# A Three-Helix Face on a DUF3846 Domain: Worked Binder Edits

The target is a DUF3846 domain-containing protein from Eubacteriales.

Target sequence: MSENEIRVLYVQPGKYPEERTIPNTLRALQELVGGDIECCRPWRDSVCVICNDSGKIDGLPPNRLYGHTDFLAGSFVVCGNGGEDFISLTDRQVFLYERLYHNPVVFLPTPHGLLPMKCTPEQYEQFQRDGNKLKIKPIDHGER

Starting binder: MKSLKKLKKIVEELEKNEDESVATLLKIRERLKKEFGDKSDEVEEAIIKYVINGQSSDEEEADKALEKALEIFEEEQ

Here is the predicted structure of the unmutated complex.
Amino acid sequence: MSENEIRVLYVQPGKYPEERTIPNTLRALQELVGGDIECCRPWRDSVCVICNDSGKIDGLPPNRLYGHTDFLAGSFVVCGNGGEDFISLTDRQVFLYERLYHNPVVFLPTPHGLLPMKCTPEQYEQFQRDGNKLKIKPIDHGER
Amino acid sequence: MKSLKKLKKIVEELEKNEDESVATLLKIRERLKKEFGDKSDEVEEAIIKYVINGQSSDEEEADKALEKALEIFEEEQ
């Protein structure tokens, strides 16, 4: 059983989740994630987390945590899992998953790996500017 | 003790809230803010993880999330 349009959460790096109604089509999902899709089921609840299939290889920015130590790369979509079809999120699911994914996350490199830190969108943009400046490193002893 | 009973009641309401309106869910959020203050968002996330994993048969990870929420609350006591 399929719906012509579905209500989903759209989660972009550095932004609060956004509720959207989209066509229930592969193309619409591909446009939101920026490529071929991968469907993940990180929880027992009946949702799918749809992300870019090659997002990490393509260098898409880390977005939110996946499990304890991994991350979802790039924009992703949360929708209902109808078994054979994707379906709309219920009002309850929108409420719960918006809270779960509410805060943007910066992933700071440390000697022990990436450190996720919740932030606001404004803080996320600030970190992105500072990181870009840091990529233009001062000359010290012959660049690495 | 009294706050622990309130937390367990809130979790029960979320677990059984397939038909509850968004207004009811917002009241639960406001209650969490009242009970847990600065830590309410962290507690809410832990409860949500418990609920979305506890709707299946895998209780161990959900129980760990709820235990963290209770631990945070007990430190506030």

Every structure and every verdict on binding below is computed; none comes from an experiment.

## Helix 2 and its flanks

What happens when three edits are made together in the starting design: glutamate 15 to lysine on helix 1, leucine 26 to lysine on helix 2, and glutamine 55 to asparagine in the loop after helix 3? Predicted binding stays about the same, so the working design is unchanged. Glu15 only grazes the target's Arg92, and Lys15 loses even that. Leu26 packs against the target's Phe95, while Lys26 just brushes it. Position 55 touches nothing either way. Leu26 probably contributes little here, since trading its greasy contact for a charge costs nothing visible.

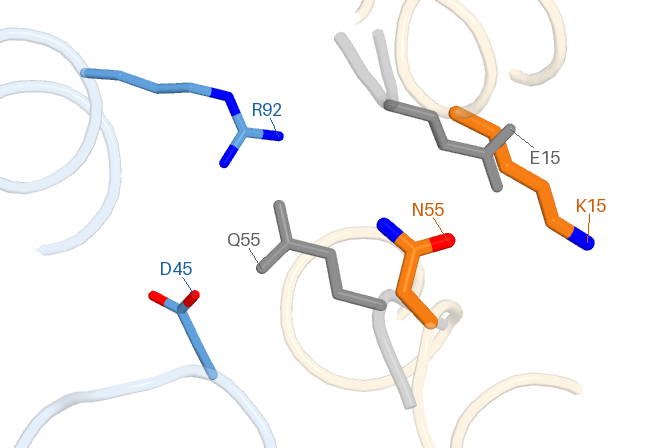
Close-up of glutamine 55 to asparagine and glutamate 15 to lysine, with old side chains gray, new ones orange, and the target's Asp45 and Arg92 blue. Dashes in these pictures mark polar contacts in a single prediction; the text counts only contacts that most of the models share.

Can a charge replace a greasy side chain in the middle of helix 2? This mutant takes leucine 25 to aspartate, along with glutamate 18 to alanine in the loop before the helix. The complex is predicted to be neither stabilized nor destabilized to any real degree, and neither edit is kept. Leu25 packs on the target's Arg92 and Phe95. Asp25 still reaches both and adds a salt bridge to Arg92, while Ala18 gives up a faint touch on that same arginine. The new charge pairing may offset the lost greasy surface.

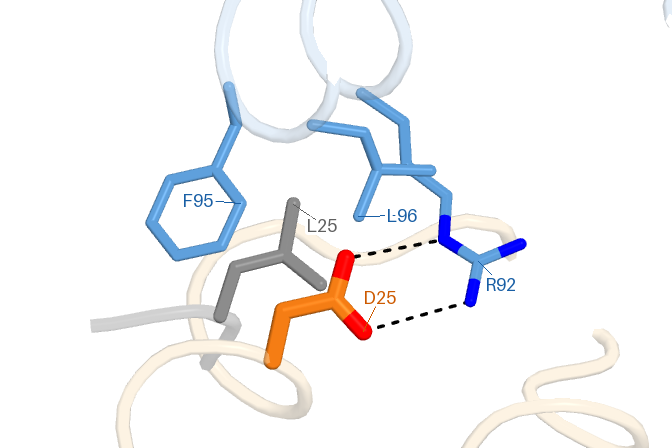
Close-up of leucine 25 to aspartate near the target's Arg92, Phe95 and Leu96.

What if leucine 26 and arginine 29 on helix 2 both become isoleucine, while isoleucine 52 on helix 3 becomes asparagine? This mutant is predicted to destabilize the complex strongly, and the working design stands. The model offers no docked arrangement worth trusting, so only the old contacts can be read. Leu26 and Arg29 pack on the target's Phe95; Ile52 packs among its Trp43, Asp45 and Tyr97. Polar asparagine is likely a poor match for the aromatic rings near position 52, but the three edits are not separated.

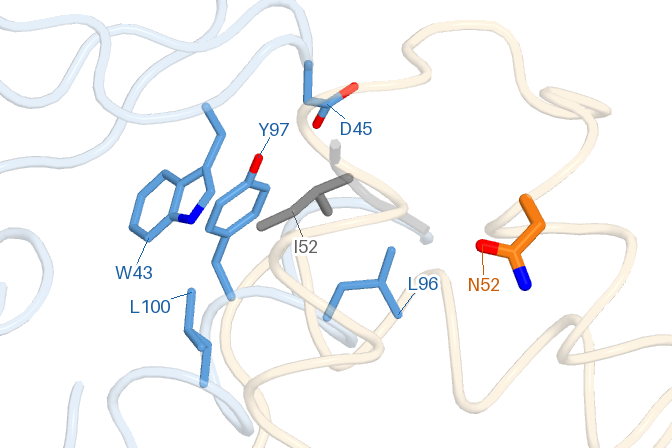
Close-up of isoleucine 52 to asparagine, with the mutant laid onto the earlier design's pose, near the target's Trp43, Asp45, Leu96, Tyr97 and Leu100.

## Helix 2 and the glutamates of helix 3

How does the interface respond to leucine 25 to methionine on helix 2 together with glutamate 44 to leucine on helix 3? The modelled interaction gets much weaker, and both edits are dropped. The mutant's docking cannot be placed reliably. In the working design, Leu25 packs on the target's Arg92 and Phe95, and Glu44 makes a salt bridge with the target's Arg99. Methionine is still greasy, whereas leucine at 44 cannot pair with a positive charge; that loss is a likely contributor, though the pair was only tested together.

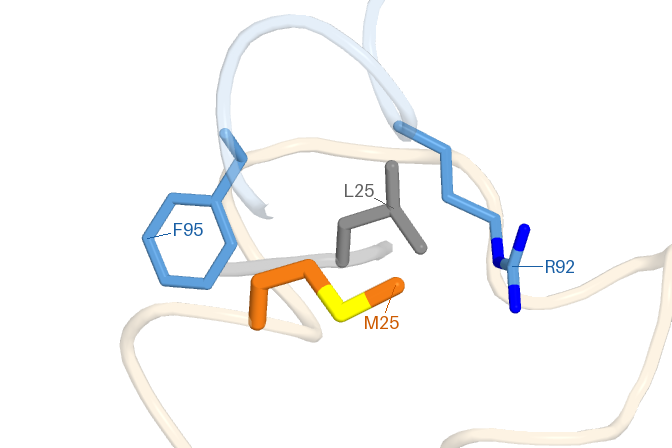
Close-up of leucine 25 to methionine near the target's Arg92 and Phe95.

Now take leucine 25 to glutamate, and glutamate 45 on helix 3 to lysine. What follows? Binding is predicted to weaken sharply, so the working design carries on without them. Again there is no dependable pose. Glu45 forms a salt bridge with the target's Lys118, and a lysine there would set two positive charges against each other. That repulsion is a plausible cause, but the edit at position 25 may share the blame.

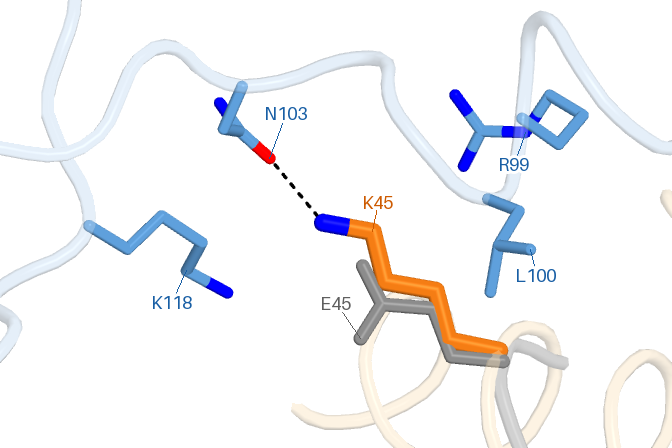
Close-up of glutamate 45 to lysine near the target's Arg99, Leu100, Asn103 and Lys118.

Do conservative swaps on helix 2 fare differently? Here leucine 25 becomes isoleucine and arginine 29 becomes lysine, with glutamate 15 to lysine on helix 1. The mutant is predicted to weaken binding, and none of the three is adopted. Ile25 keeps the target's Phe95 but loses Arg92. Lys29 no longer packs on Phe95, yet still sits near the like-charged Arg99 of the target. The backbone hydrogen bond from the binder's Leu14 to Arg92 also disappears. Thinner contact with Phe95 and Arg92 probably explains the drop, with no single edit to hold responsible.

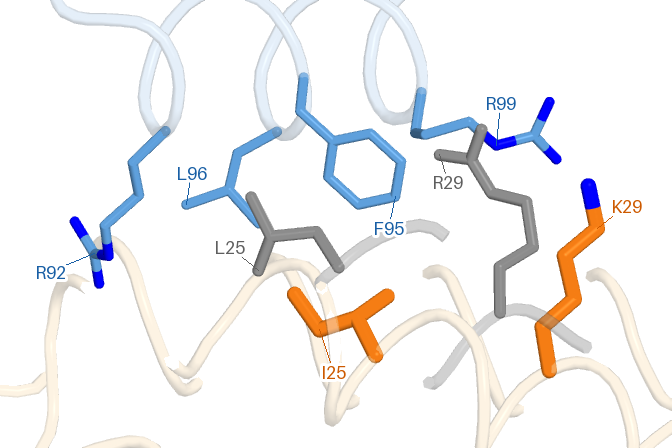
Close-up of arginine 29 to lysine and leucine 25 to isoleucine near the target's Arg92, Phe95, Leu96 and Arg99.

What does the target make of leucine 26 to phenylalanine, glutamate 44 to lysine and glutamate 45 to phenylalanine, all at once? The complex is predicted to be severely destabilized, and the working design does not move. No credible docking emerges. Before the edits, Leu26 lies on the target's Phe95, while Glu44 and Glu45 pair with its Arg99 and Lys118. Both negative charges are now gone, and one is reversed, which likely hurts beside two positive residues.

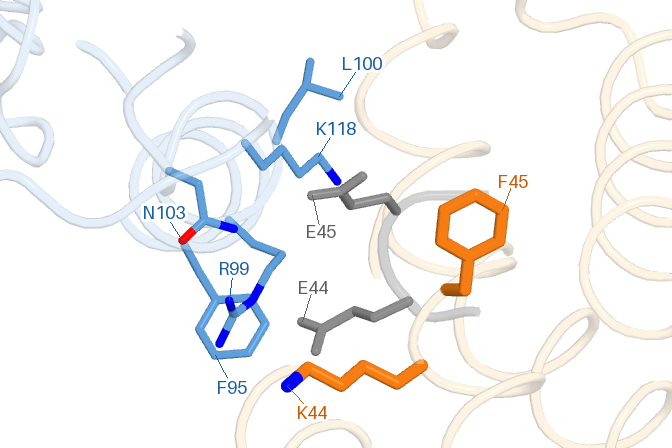
Close-up of glutamate 45 to phenylalanine and glutamate 44 to lysine, with the mutant laid onto the earlier design's pose, near the target's Phe95, Arg99, Leu100, Asn103 and Lys118.

Suppose glutamate 44 is trimmed to alanine, and asparagine 17, in the loop after helix 1, becomes isoleucine. Is the interface any different? It is: the modelled interaction becomes far weaker, and the working design is kept. The mutant has no pose firm enough to interpret. Alanine adds no bulk and no opposing charge, but it cannot hold the salt bridge to the target's Arg99. Asn17 had met Arg92 through a backbone hydrogen bond. Losing the charge at 44 may matter, though isoleucine in the loop could also be at fault.

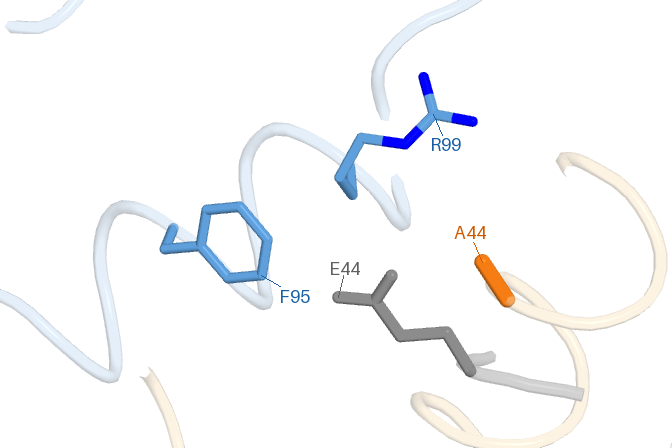
Close-up of glutamate 44 to alanine near the target's Phe95 and Arg99.

What changes when aspartate 41, at the start of the helix 3 contacts, becomes glutamate and leucine 26 becomes alanine? Very little: predicted binding is about level, and neither edit goes forward. Glu41 keeps the salt bridge to the target's Arg99 and adds a hydrogen bond to its Asn103. Ala26 only skims Phe95, where Leu26 had packed. Keeping the negative charge at 41 probably preserves what that position offers.

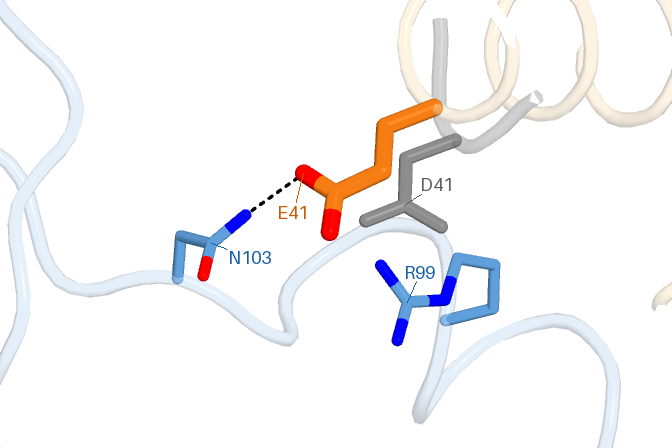
Close-up of aspartate 41 to glutamate near the target's Arg99 and Asn103.

Can neutral side chains of similar length stand in for the two glutamates? The edits are glutamate 44 to glutamine and glutamate 45 to methionine. The mutant is predicted to weaken binding drastically, so both glutamates remain. The docking is once more too uncertain to read. Glutamine is nearly the same size as glutamate but uncharged, so the missing charge facing the target's Arg99 and Lys118 is the likelier problem than shape, although the two positions change together.

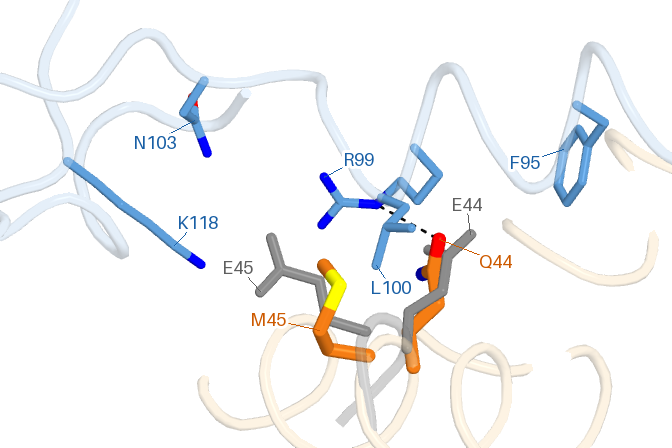
Close-up of glutamate 44 to glutamine and glutamate 45 to methionine near the target's Phe95, Arg99, Leu100, Asn103 and Lys118.

## The middle of helix 3 and the neighbouring loops

What do two mild edits on helix 3 do, isoleucine 48 to valine and lysine 49 to arginine? The complex is predicted to be stabilized, and both edits join the working design. Val48 packs on the target's Leu96 and Arg99 just as Ile48 did, and Arg49 lies on Leu100 as Lys49 did. Greasy character at 48 and positive charge at 49 are both preserved. The listed contacts do not explain the gain.

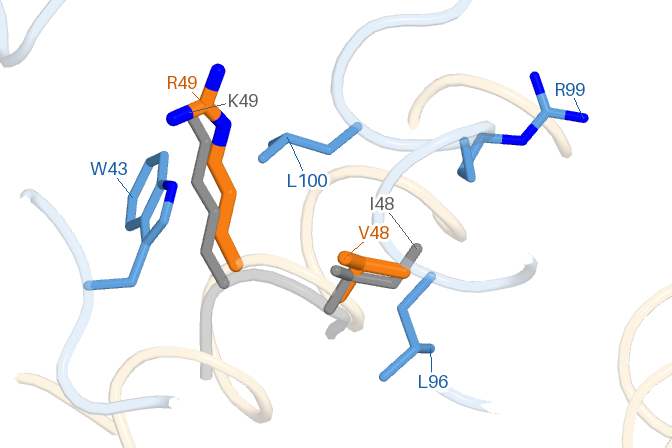
Close-up of isoleucine 48 to valine and lysine 49 to arginine near the target's Trp43, Leu96, Arg99 and Leu100.

Would a large aromatic at position 48 find more to hold? This mutant takes valine 48 to tyrosine, and leucine 14, at the end of helix 1, to aspartate. Binding is predicted to weaken, and the working design keeps Val48 and Leu14. Tyr48 does gain surface, reaching the target's Phe95 and Leu100 as well as Leu96 and Arg99. But the whole pose shifts, and Asp14 loses the packing Leu14 had on Leu96. Swapping a greasy contact for a charge may account for part of the loss; the bulk of tyrosine may account for more.

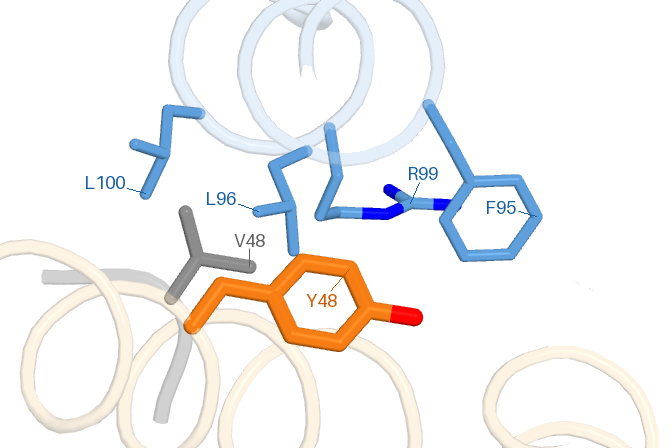
Close-up of valine 48 to tyrosine near the target's Phe95, Leu96, Arg99 and Leu100.

Next, two loop positions: what comes of glutamate 20 to alanine, before helix 2, and glutamine 55 to aspartate, after helix 3? The modelled interaction gets stronger, and both edits are carried forward. Glu20 packs on the target's Arg92, while Ala20 merely grazes Asp91 and Arg92. Asp55 picks up a light touch on the target's Arg44, where Gln55 had none. A negative charge near Arg44 may help, but so faint a contact leaves much of the gain unexplained.

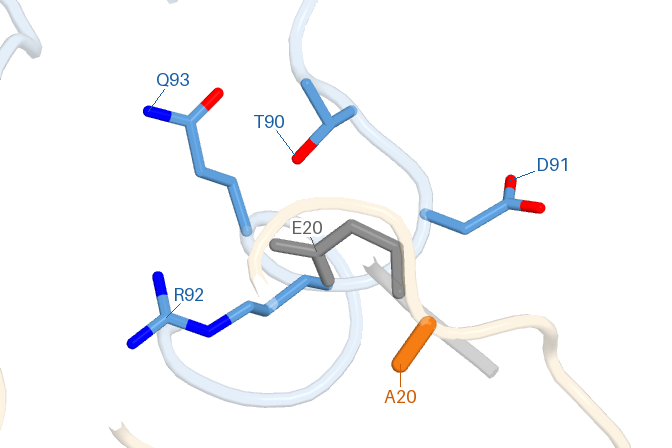
Close-up of glutamate 20 to alanine near the target's Thr90, Asp91, Arg92 and Gln93.

## Helix 2 against the target's Phe95, and the helix 3 core

How does the updated working design take glutamate 15 to arginine, leucine 25 to lysine and aspartate 55 to glutamate? Poorly: a large loss of predicted binding, and all three are left out. The mutant's pose is not reliable. Leu25 packs on the target's Phe95, whereas Glu15 and Asp55 make only light contact with Arg92 and Arg44. Placing a positive charge where a greasy side chain met Phe95 is a reasonable suspect, but not a proven one.

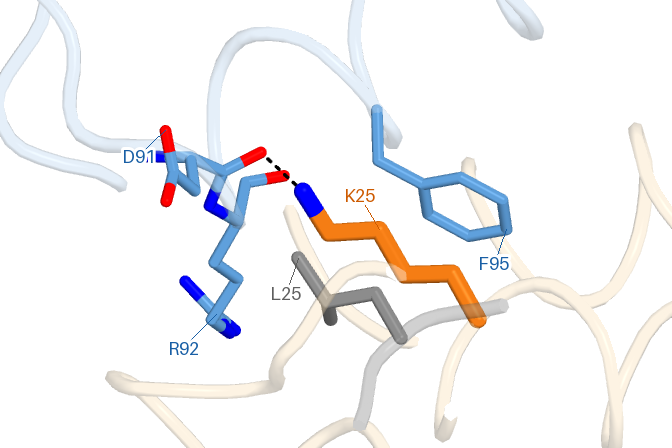
Close-up of leucine 25 to lysine near the target's Asp91, Arg92 and Phe95.

Does histidine suit helix 2, as valine 22 to histidine and arginine 29 to histidine? The complex is predicted to be strongly destabilized, so Val22 and Arg29 stay. His29 still packs on the target's Phe95 and no longer crowds Arg99 with a like charge. His22, however, barely meets Asp91, where Val22 had packed. Helix 3 also loses ground: Asp41 and Glu45 stop packing on Arg99, and Glu44 on Phe95. The larger, more polar ring at 22 may fit badly, though the two histidines are not tested apart.

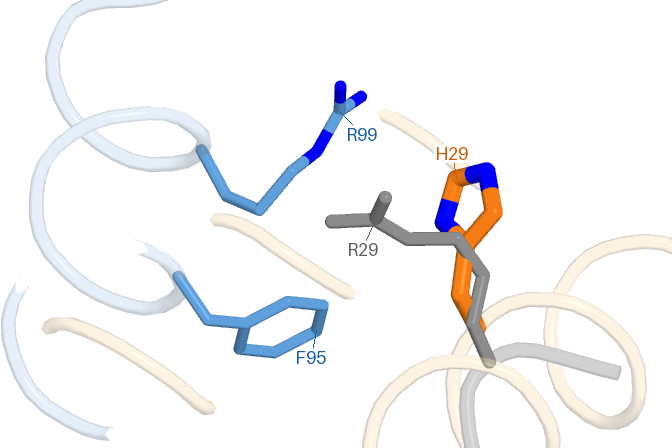
Close-up of arginine 29 to histidine near the target's Phe95 and Arg99.

What if valine 48 grows by one carbon to leucine, while asparagine 17 becomes tyrosine? Predicted binding falls steeply, and neither edit is retained. The edited positions themselves look unchanged: Leu48 packs on the target's Leu96 and Arg99, and Tyr17 grazes Arg92 as Asn17 did. The losses lie elsewhere. Leu14's backbone hydrogen bond to Arg92 goes, as does the packing of Glu44 on Phe95 and Glu45 on Arg99. Added size at one or both positions may be nudging the helices out of place.

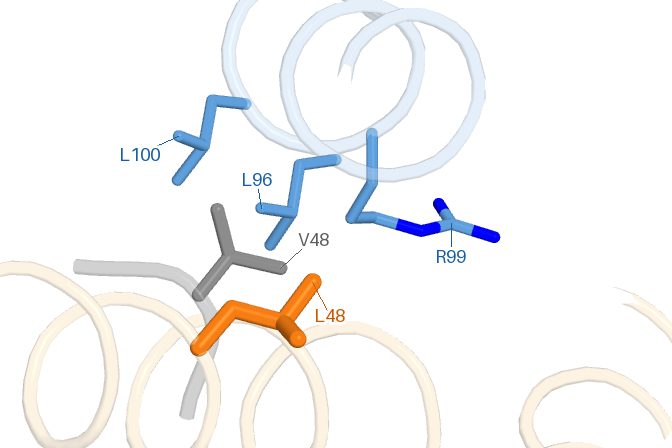
Close-up of valine 48 to leucine near the target's Leu96, Arg99 and Leu100.

## Helix 1, helix 2 and the far loop

What is the effect of leucine 4 to phenylalanine and lysine 8 to arginine on helix 1, combined with leucine 26 to arginine on helix 2? The mutant is predicted to strengthen binding, and all three edits enter the working design. None of the new side chains contacts the target; Leu26 had only skimmed Phe95. Instead, Leu14 now packs on the target's Phe95, Val51 on Leu96 and Ile52 on Leu100, while Ile52 gives up backbone hydrogen bonds to Arg44 and Asp45. The added greasy contacts may outweigh those lost bonds, but which edit prompts them is unclear.

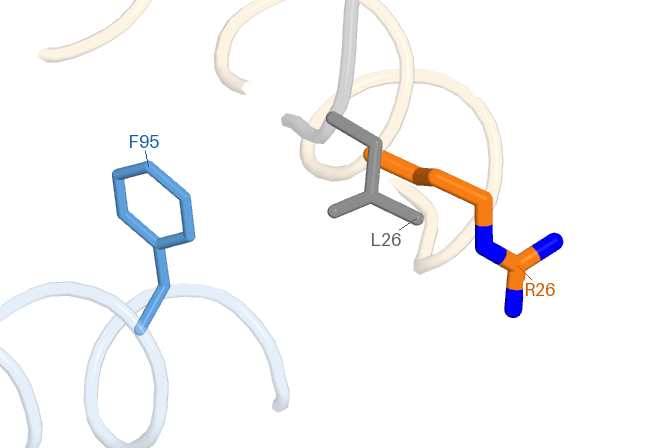
Close-up of leucine 26 to arginine near the target's Phe95.

Can tryptophan do more than leucine at position 25? It arrives with serine 56 to tryptophan in the loop after helix 3 and glutamate 61 to asparagine on helix 4. The complex is predicted to be destabilized, and the working design is left alone. Trp25 packs on the target's Phe95 and Leu96, where Leu25 had Asp91 and Phe95. Trp56 and Asn61 lose light touches on Arg44 and His68. The pose shifts, costing Leu14 both its backbone bond to Arg92 and its packing on Phe95. Tryptophan's bulk may force that shift, at either position.

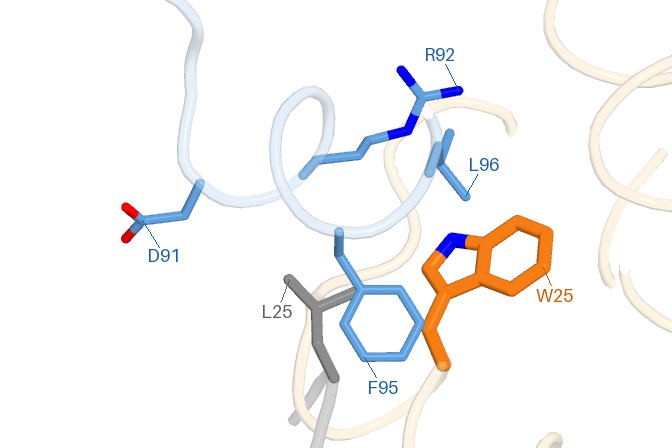
Close-up of leucine 25 to tryptophan near the target's Asp91, Arg92, Phe95 and Leu96.

Finally, what happens when helix 3 takes glutamate 44 to tyrosine, glutamate 45 to tryptophan and arginine 49 to glutamate? Binding is predicted to weaken greatly, and all three original residues remain. There is no pose to rely on. Glu44 and Glu45 hold salt bridges to the target's Arg99 and Lys118, and Arg49 packs on Leu100. Aromatic rings offer surface but no negative charge, which likely costs both pairings.

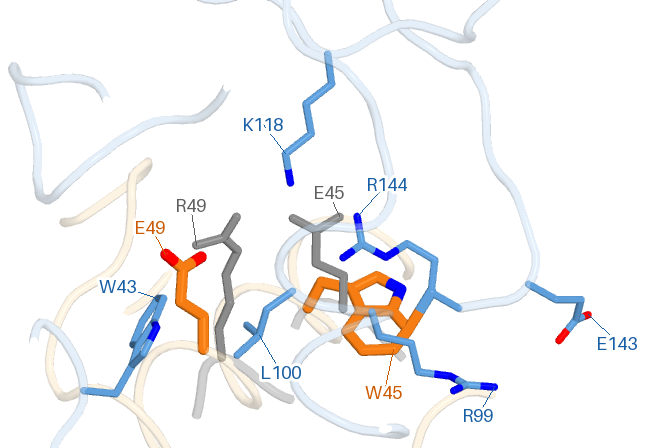
Close-up of glutamate 45 to tryptophan and arginine 49 to glutamate near the target's Trp43, Arg99, Leu100, Lys118, Glu143 and Arg144.

The best design overall is therefore the one carrying phenylalanine 4, arginine 8, alanine 20, arginine 26, valine 48, arginine 49 and aspartate 55. It is predicted to bind far more strongly than the start.

Final binder: MKSFKKLRKIVEELEKNEDASVATLRKIRERLKKEFGDKSDEVEEAIVRYVINGDSSDEEEADKALEKALEIFEEEQ

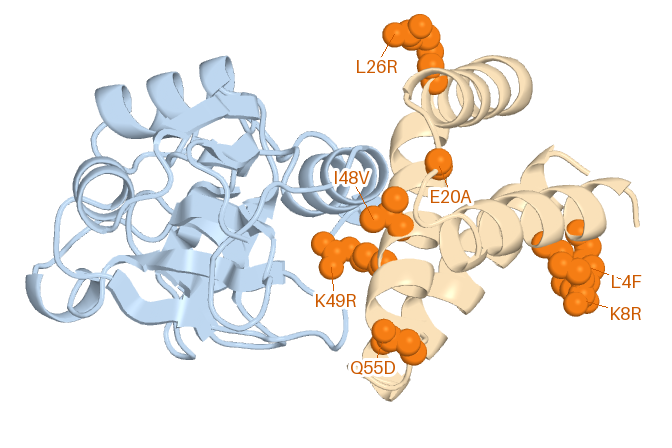
The whole final complex, with the target pale blue, the binder pale orange, and the side chains that differ from the start shown as orange spheres.

## What this target wants from a binder

The predictions favor negative charge on helix 3. Asp41 and Glu44 face the target's Arg99, and Glu45 faces its Lys118. Every mutant that removes the charge at 44 or 45 falls far behind, whether the replacement is greasy, aromatic, neutral or positive. Neither site is ever edited alone, so the pattern is strong but not isolated. At 41, glutamate serves about as well as aspartate.

Between those charges, the target's Phe95, Leu96 and Leu100 favor greasy partners of modest size. Valine suits position 48, while leucine and tyrosine there come with losses. Leucine remains the safest choice at 25: aspartate roughly holds level, but isoleucine, methionine, tryptophan, glutamate and lysine all appear in weaker mutants. Leu14, Val51 and Ile52 complete this greasy patch, and asparagine at 52 is best avoided.

Position 26 is forgiving, since lysine, alanine and arginine all appear in mutants that hold level or improve. Arg29 is better left in place, as each mutant that replaces it loses ground. In the loops, alanine at 20 and aspartate at 55 are favored as a pair, while bulky residues at 17 and 56 appear only in weaker mutants. Since most edits were tested in company, these are leanings of the model, to be checked one position at a time.